Q: What is the target, and where does the binder sit on it?

A: It is a bacterial pseudouridine synthase, an enzyme that converts uridine in RNA to pseudouridine. The binder, a nanobody, is modelled against a patch of strands and neighbouring loops.

Q: Here is the target sequence: MTQPFSKKKPARKPAKSNGFFAKPRKKPQRPSRVASKPKEVKDPIIVLFNKPFDVLCQFTDEQGRKTLKDFIPIQEVYAAGRLDRDSEGLLLLTNDGKLQAQITEPKKKTFKTYWVQVEGAPSETDLEKLRTGVELKDGLTLPAKVNIMSNPAVWPRNPPIRERANIPTTWLTIEICEGRNRQVRRMTANIGFPTLRLIRYKIGQWSLDDLPNGQYRKLDMGGKNG

And the starting nanobody, numbered sequentially rather than by an antibody scheme: QVQLQESGGGLVQAGGSLRLSCAASERISSFVRMGWFRQAPGREREFLAQINFFSDTTYYAESVKDRTTISRDNAKNTVYLEMNNLNADDTGIYFCAASRSIRRLSLETVDYWGQGTQVTVSS

A model of the two together, with the target as the first chain:
């Protein structure tokens, strides 16, 4: 689904910094030479979506599972990045290939903040292992910010997590700048505290603030500097 | 039990500045956001400012945004309010607030209130 760009002819560009996001990336950018010039999107947008549990991060599914189509009626947008079907929270979408590339650029090492409910009660010593890095099959993780979080007032997960009566659960915040496959889950499992629920709260300047589960917010980027 | 303790209130001359502190009994990062409200005599509590600890954003009521700053010190578990160019309409009780909600601070979303500190602006 990366090809259906807006058919609208180019407008002027540049994004403008708004108090809604933390800050836009400032970069002098002119189209560079490639096999074909990037299409100019007349009305570039970013869509913030609070993805529910068990929703595929795509617009079609031949098996009839829940997808983004069930929640986002906006035409010609596509996901800028991924979020696992069994994860919840922030997914960014756009109609503009330039924005998509900026959002997903691995070299930027964009920080992402997760709210994670784990099984058990990790100590500060346990959490320090995450902060300094843990050895996964694909290498040592980069340093992370990790804190114990009081039980956040978030939407219920449907279906609810499986809780075991004699085992506590703990909410953590985990901020990382990597995007390895199922990385947060592998990190917490590595230190002995498996992830029960995972919410991506923030990607760079964008967050779930004031965005209910299953809803989206459209941000117009065209016609604005910044 | 979460406790929020304001300090720094008192008598201030018109044109002067207000500097309040709110110390939390636990790490401020255990909340999603903290902020300040005020209550003038005979009026309802009104929102002034908030800071979100995970998005690193601040948000201010339009009526005060040009002269108000909210900031934090994680090491001291403290949030600060600075307001300049005070006038008599700024007289009231100033309350610290904290929330675990992903929604902005409002009377509906605040989970914990401080006891309040009186600020009186004199001419």
């Amino acid at each position: 689904m990366t090809q259906p760009f807006s058919k609208k002819k180019p407008a002027r560009k540049p994004a403008k910094s708004n108090g809604f996001f933390a800050k836009p990336r400032k970069k002098p950018q002119r189209p560079s030479r490639v096999a074909s010039k990037p299409k100019e999107v007349k009305d570039p947008i970013i869509v913030l979506f609070n993805k529910p549990f068990d929703v595929l991060c795509q617009f079609t599914d031949e098996q009839g599972r829940k997808t983004l189509k069930d929640f986002i009626p906006i035409q010609e947008v596509y996901a800028a990045g991924r979020l696992d079907r069994d994860s919840e929270g922030l997914l960014l979408l756009t109609n503009d290939g330039k924005l998509q590339a900026q959002i997903t650029e691995p070299k930027k090492k964009t920080f992402k903040t997760y709210w994670v409910q784990v099984e058990g009660a990790p100590s500060e010593t346990d959490l320090e292992k995450l902060r300094t890095g843990v050895e996964l099959k694909d290498g040592l993780t980069l340093p992370a910010k990790v804190n114990i979080m009081s039980n956040p007032a978030v939407w219920p997960r449907n279906p609810p997590i499986r809780e075991r009566a004699n085992i506590p659960t703990t909410w953590l915040t985990i901020e990382i700048c990597e995007g390895r496959n199922r990385q947060v889950r592998r990190m917490t499992a590595n230190i002995g505290f498996p992830t029960l629920r995972l919410i991506r709260y923030k990607i760079g300047q964008w967050s779930l603030d004031d965005l209910p589960n299953g809803q989206y917010r459209k941000l117009d980027m065209g016609g604005k500097n910044g | 039990q979460v406790q929020l303790q304001e300090s720094g209130g008192g008598l201030v001359q018109a044109g002067g500045s207000l500097r309040l502190s709110c110390a939390a009994s636990e790490r401020i990062s255990s909340f999603v956001r903290m902020g300040w409200f005020r209550q003038a005599p005979g009026r309802e509590r009104e929102f002034l400012a908030q800071i979100n600890f995970f998005s690193d954003t601040t948000y201010y009521a339009e009526s005060v945004k040009d002269r108000t700053t909210i900031s934090r010190d994680n090491a001291k578990n403290t949030v600060y309010l600075e307001m300049n160019n005070l006038n008599a309409d700024d007289t009231g009780i100033y309350f610290c607030a904290a929330s675990r909600s992903i929604r902005r601070l409002s009377l509906e979303t605040v989970d914990y209130w401080g006891q309040g500190t009186q600020v009186t602006v004199s001419s």

How should I read the results?

A: Every structure and every change in binding is a prediction, not a measurement.

Q: What happens in the first trial, I102K?

A: I102, in the binder's CDR3, rests against target L208 and shares a backbone hydrogen bond with D210. Computed binding goes down. No reliable pose emerges, but a charged side chain probably suits this hydrophobic spot poorly.

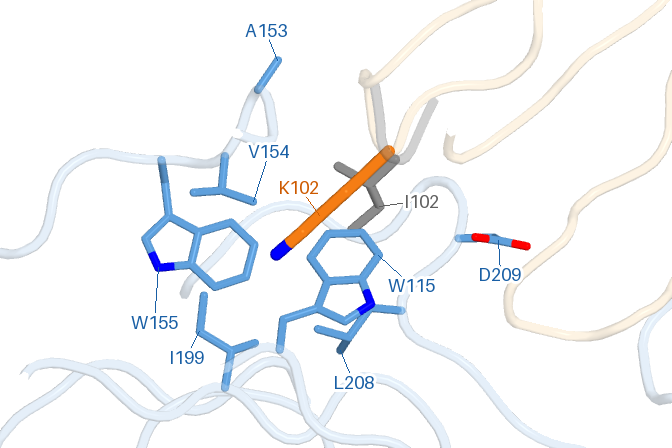
I102K laid onto the earlier pose, with the old side chain gray, the new one orange and target residues, including W115, W155 and L208, blue. These views use one predicted model apiece and draw its polar contacts as dashes; a bond that most other predictions lack is treated as absent in the text.

Q: And F54D/R100Y?

A: F54, in CDR2, lies against target W115, M149, T173 and Y201, while R100, in CDR3, hydrogen-bonds to target S150 and the A153 backbone. The pair is expected to reduce affinity. The pose is uncertain, and either lost hydrophobic contact or disturbed hydrogen bonds could be responsible.

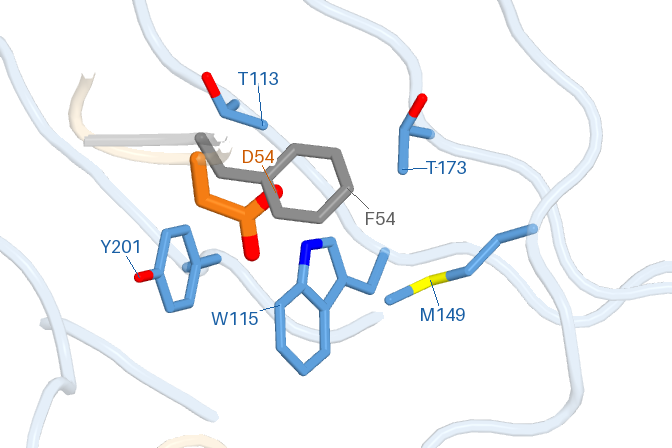
F54D laid onto the earlier pose, near target W115, M149, T173 and Y201.

Q: What about S29Y?

A: S29, in CDR1, only grazes target N147. Computed binding goes up, making this the running best. Tyrosine settles against N147, and its longer reach seems to outweigh a lost hydrogen bond between binder S55 and target D209.

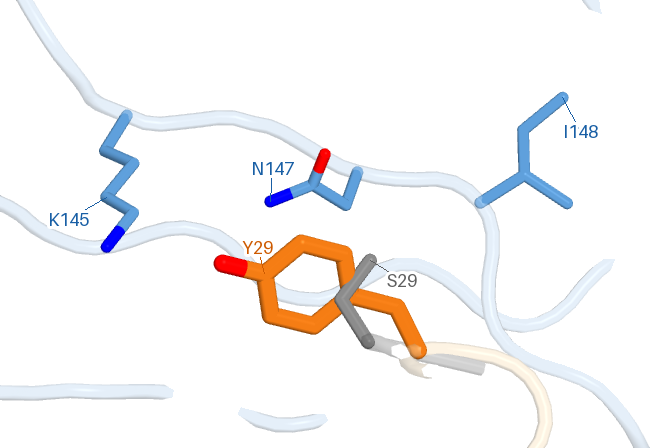
S29Y beside target K145, N147 and I148.

Q: What does R103Y do?

A: R103, in CDR3, hardly reaches target D210. The replacement is expected to enhance affinity and is kept. Y103 lies against D210 and P212, and binder R100 gains a hydrogen bond to the target's N151 backbone. Aromatic rings pair well with proline, which may explain the gain.

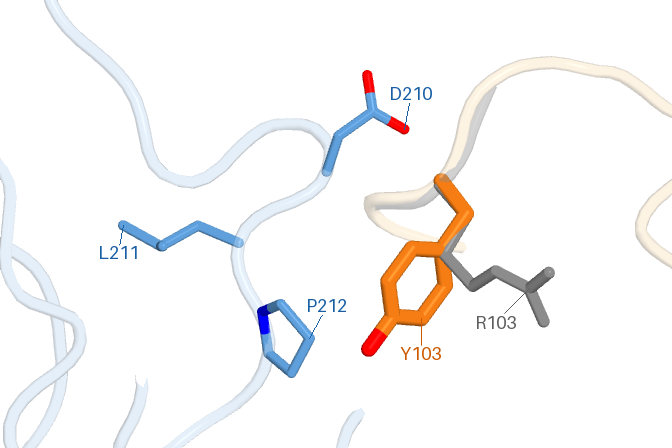
R103Y beside target D210, L211 and P212.

Q: And S101L?

A: S101, also in CDR3, brushes target A153. Computed binding goes down, so serine stays. Leucine makes fuller contact with A153, so the contacts do not explain the loss.

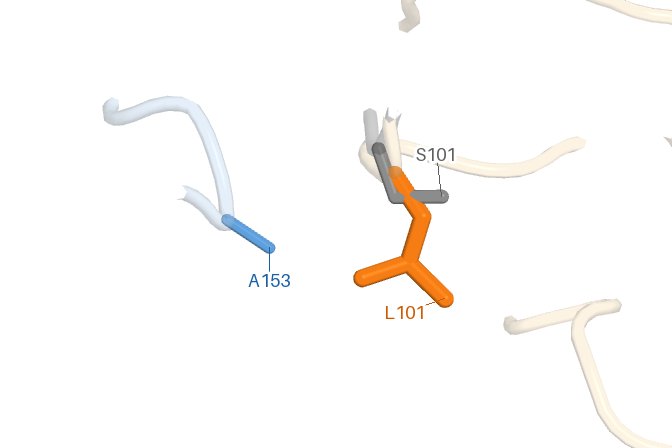
S101L beside target A153.

Q: How does F54W fare?

A: F54 still covers target W115, M149, T173 and Y201. Tryptophan is expected to reduce affinity greatly and is dropped. It keeps T173 and Y201 and reaches N147, but loses W115 and M149. The larger ring probably cannot sit as snugly on this patch.

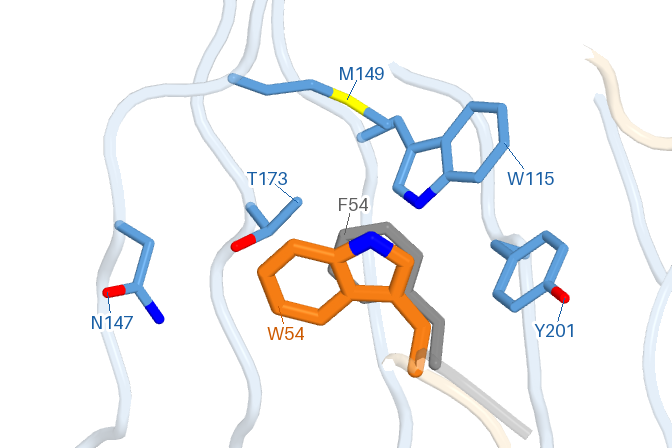
F54W among target W115, N147, M149, T173 and Y201.

Q: What about T57R?

A: T57, in CDR2, has only glancing contact with target D209. With arginine, computed binding goes up, and it joins the running best. R57 hydrogen-bonds to the backbone of target Q205, presumably because its long side chain spans a gap that threonine cannot.

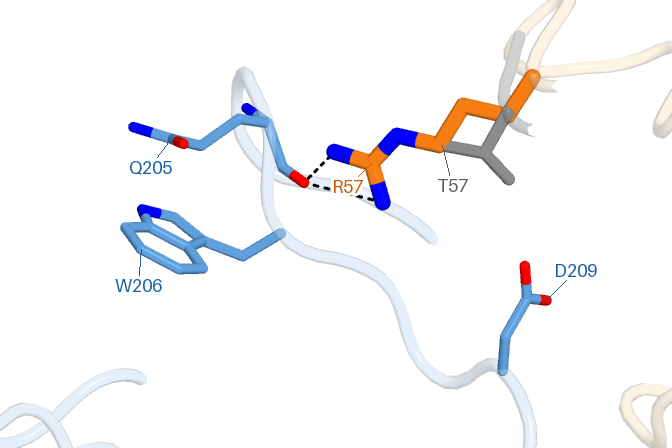
T57R near target Q205, W206 and D209.

Q: And F53E/S101M?

A: F53, in CDR2, has no lasting contact with the target, and S101 skims target A153. Computed binding goes down sharply, so neither replacement is kept. Neither new residue adds a contact. Elsewhere, binder R33 and S55 gain contacts with target D209, while S55 leaves K202. These shifts offer no clear explanation for so large a drop.

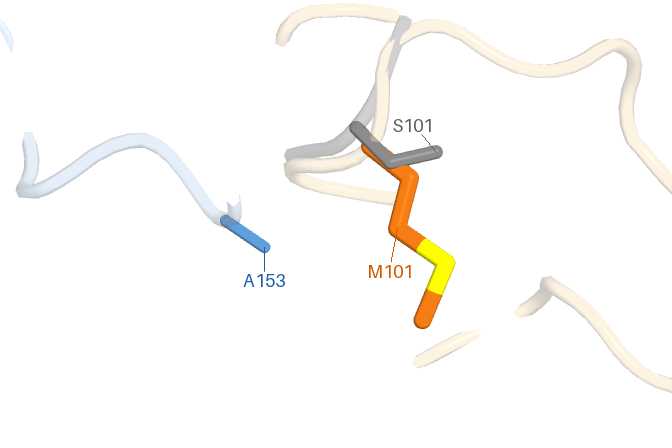
S101M, from F53E/S101M, beside target A153.

Q: What happens with Y29S/R57T?

A: This undoes two earlier replacements, removing the tyrosine against target N147 and the arginine bonded to Q205. It is expected to reduce affinity, so Y29 and R57 stay. Neither shorter residue holds a steady contact, and binder S30 loses a hydrogen bond to target S150. That fits the idea that reach matters here.

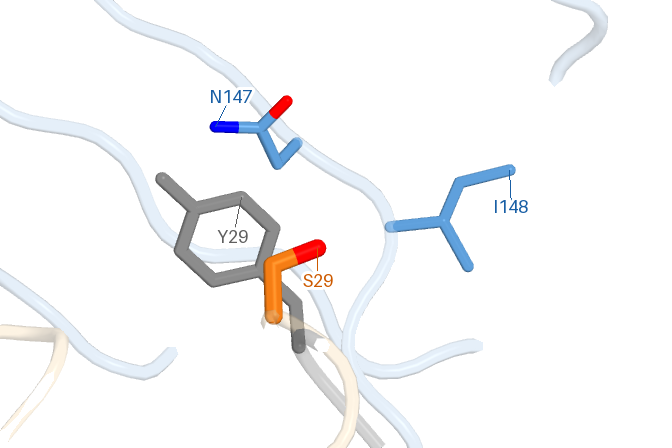
Y29S beside target N147 and I148.

Q: And S101M alone?

A: S101 again just brushes target A153. Computed binding is essentially unchanged, and the running best stands. Methionine touches A153 just as lightly. Binder Y29 gains contacts with target M149 and S150, while binder I102 loses L208. This points to F53E as the likely cause of the earlier pair's drop, perhaps because F53 supports the shape of CDR2.

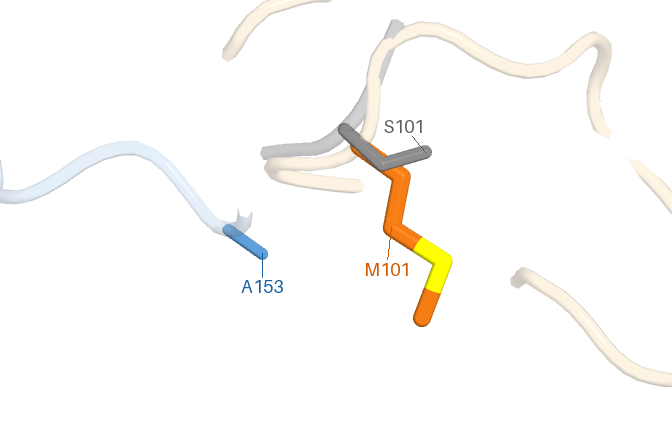
S101M beside target A153.

Q: What does S55D/R57Y do?

A: In CDR2, S55 leans on target K202 and R57 bonds to the Q205 backbone. Predicted affinity stays about level, and the pair is not adopted. The binder shifts: D55 makes a backbone hydrogen bond with target K145, and Y57 meets K202. Other contacts form, but binder Y29 leaves target N147 and binder N52 loses its bond to Y201, so gains and losses may cancel.

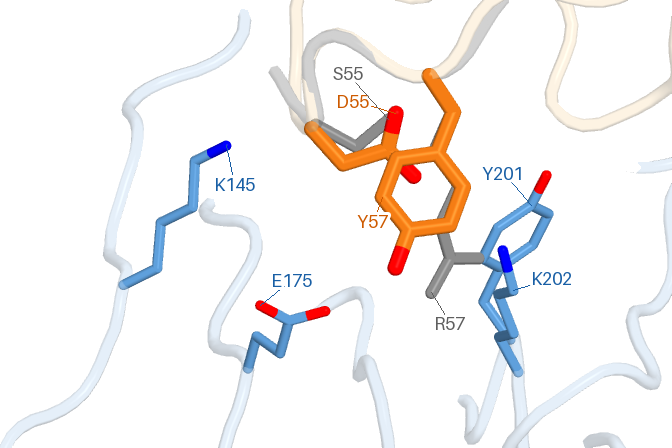
S55D/R57Y near target K145, E175, Y201 and K202, with the old binder laid onto the new pose.

Q: How about F54I/S55L?

A: F54 sits on target W115, M149, T173 and Y201, and S55 on K202. Together the replacements are expected to enhance affinity, and both carry forward. I54 keeps all those partners of F54 except M149, while L55 spans Y201, K202 and S207. Binder I102 gains target W155 and Y201, though S30 loses its bond to S150. Broader hydrophobic cover around Y201 is a plausible reason, but neither replacement can be credited alone.

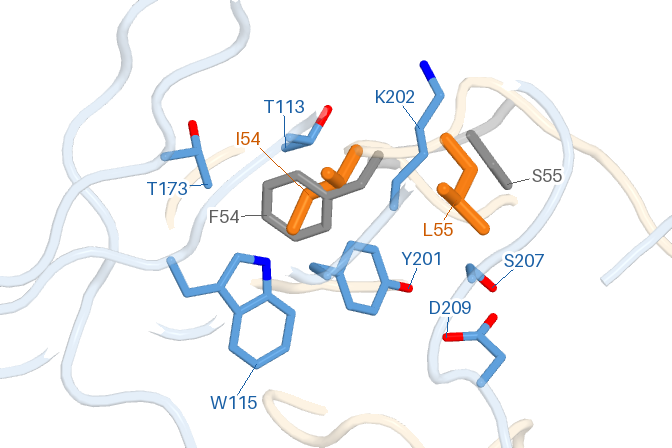
F54I/S55L among target W115, T173, Y201, K202 and S207.

Q: And S30V?

A: S30, in CDR1, lightly touches target I148, M149 and S150. Computed binding hardly moves, so serine remains. Valine rests on M149 and forms a backbone hydrogen bond with S150, but these contacts bring no evident benefit.

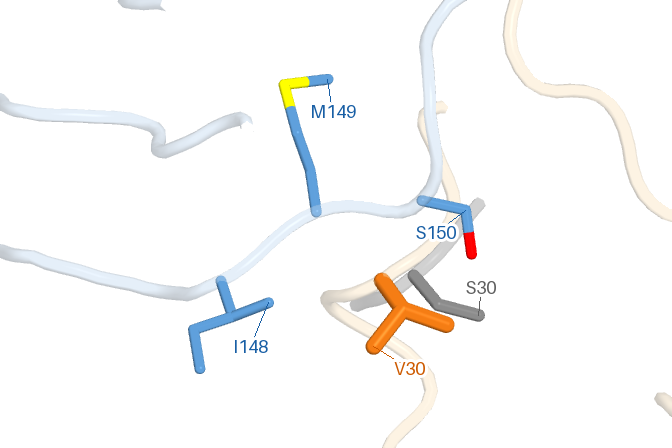
S30V beside target I148, M149 and S150.

Q: What about R100K?

A: R100 lies against target S150 and hydrogen-bonds to it and to the A153 backbone. Expected affinity is about the same, and arginine stays. Lysine reproduces these contacts, suggesting that either long, basic side chain serves.

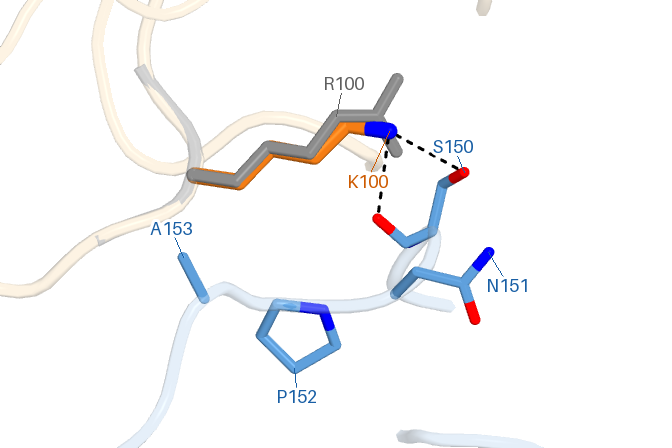
R100K along target S150, N151, P152 and A153.

Q: Which design is best overall?

A: The one carrying S29Y/F54I/S55L/T57R/R103Y. It is expected to enhance affinity greatly over the start, and its interface is predicted with confidence.

Its sequence is: QVQLQESGGGLVQAGGSLRLSCAASERIYSFVRMGWFRQAPGREREFLAQINFILDRTYYAESVKDRTTISRDNAKNTVYLEMNNLNADDTGIYFCAASRSIYRLSLETVDYWGQGTQVTVSS

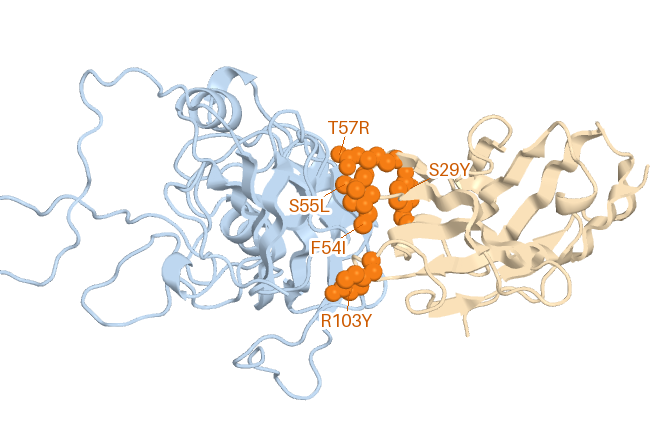
The final complex, with the target pale blue, the binder pale orange and side chains that differ from the start as orange spheres.

Q: So what does this target want from a binder?

A: The predictions favor hydrophobic side chains at binder positions 54, 55 and 102, covering target W115, Y201 and L208. Around that core, they favor tyrosines at 29 and 103, against target N147 and P212, and arginine at 57, reaching the Q205 backbone. Arginine or lysine suits position 100. Binder R33, N52 and R104 make polar contacts with target D209 or D210, though no trial tests them.

The predictions disfavor lysine at 102, tryptophan at 54, leucine at 101 and, judging only from paired replacements, acidic residues at 53 and possibly 54. An added contact does not by itself mean better computed binding.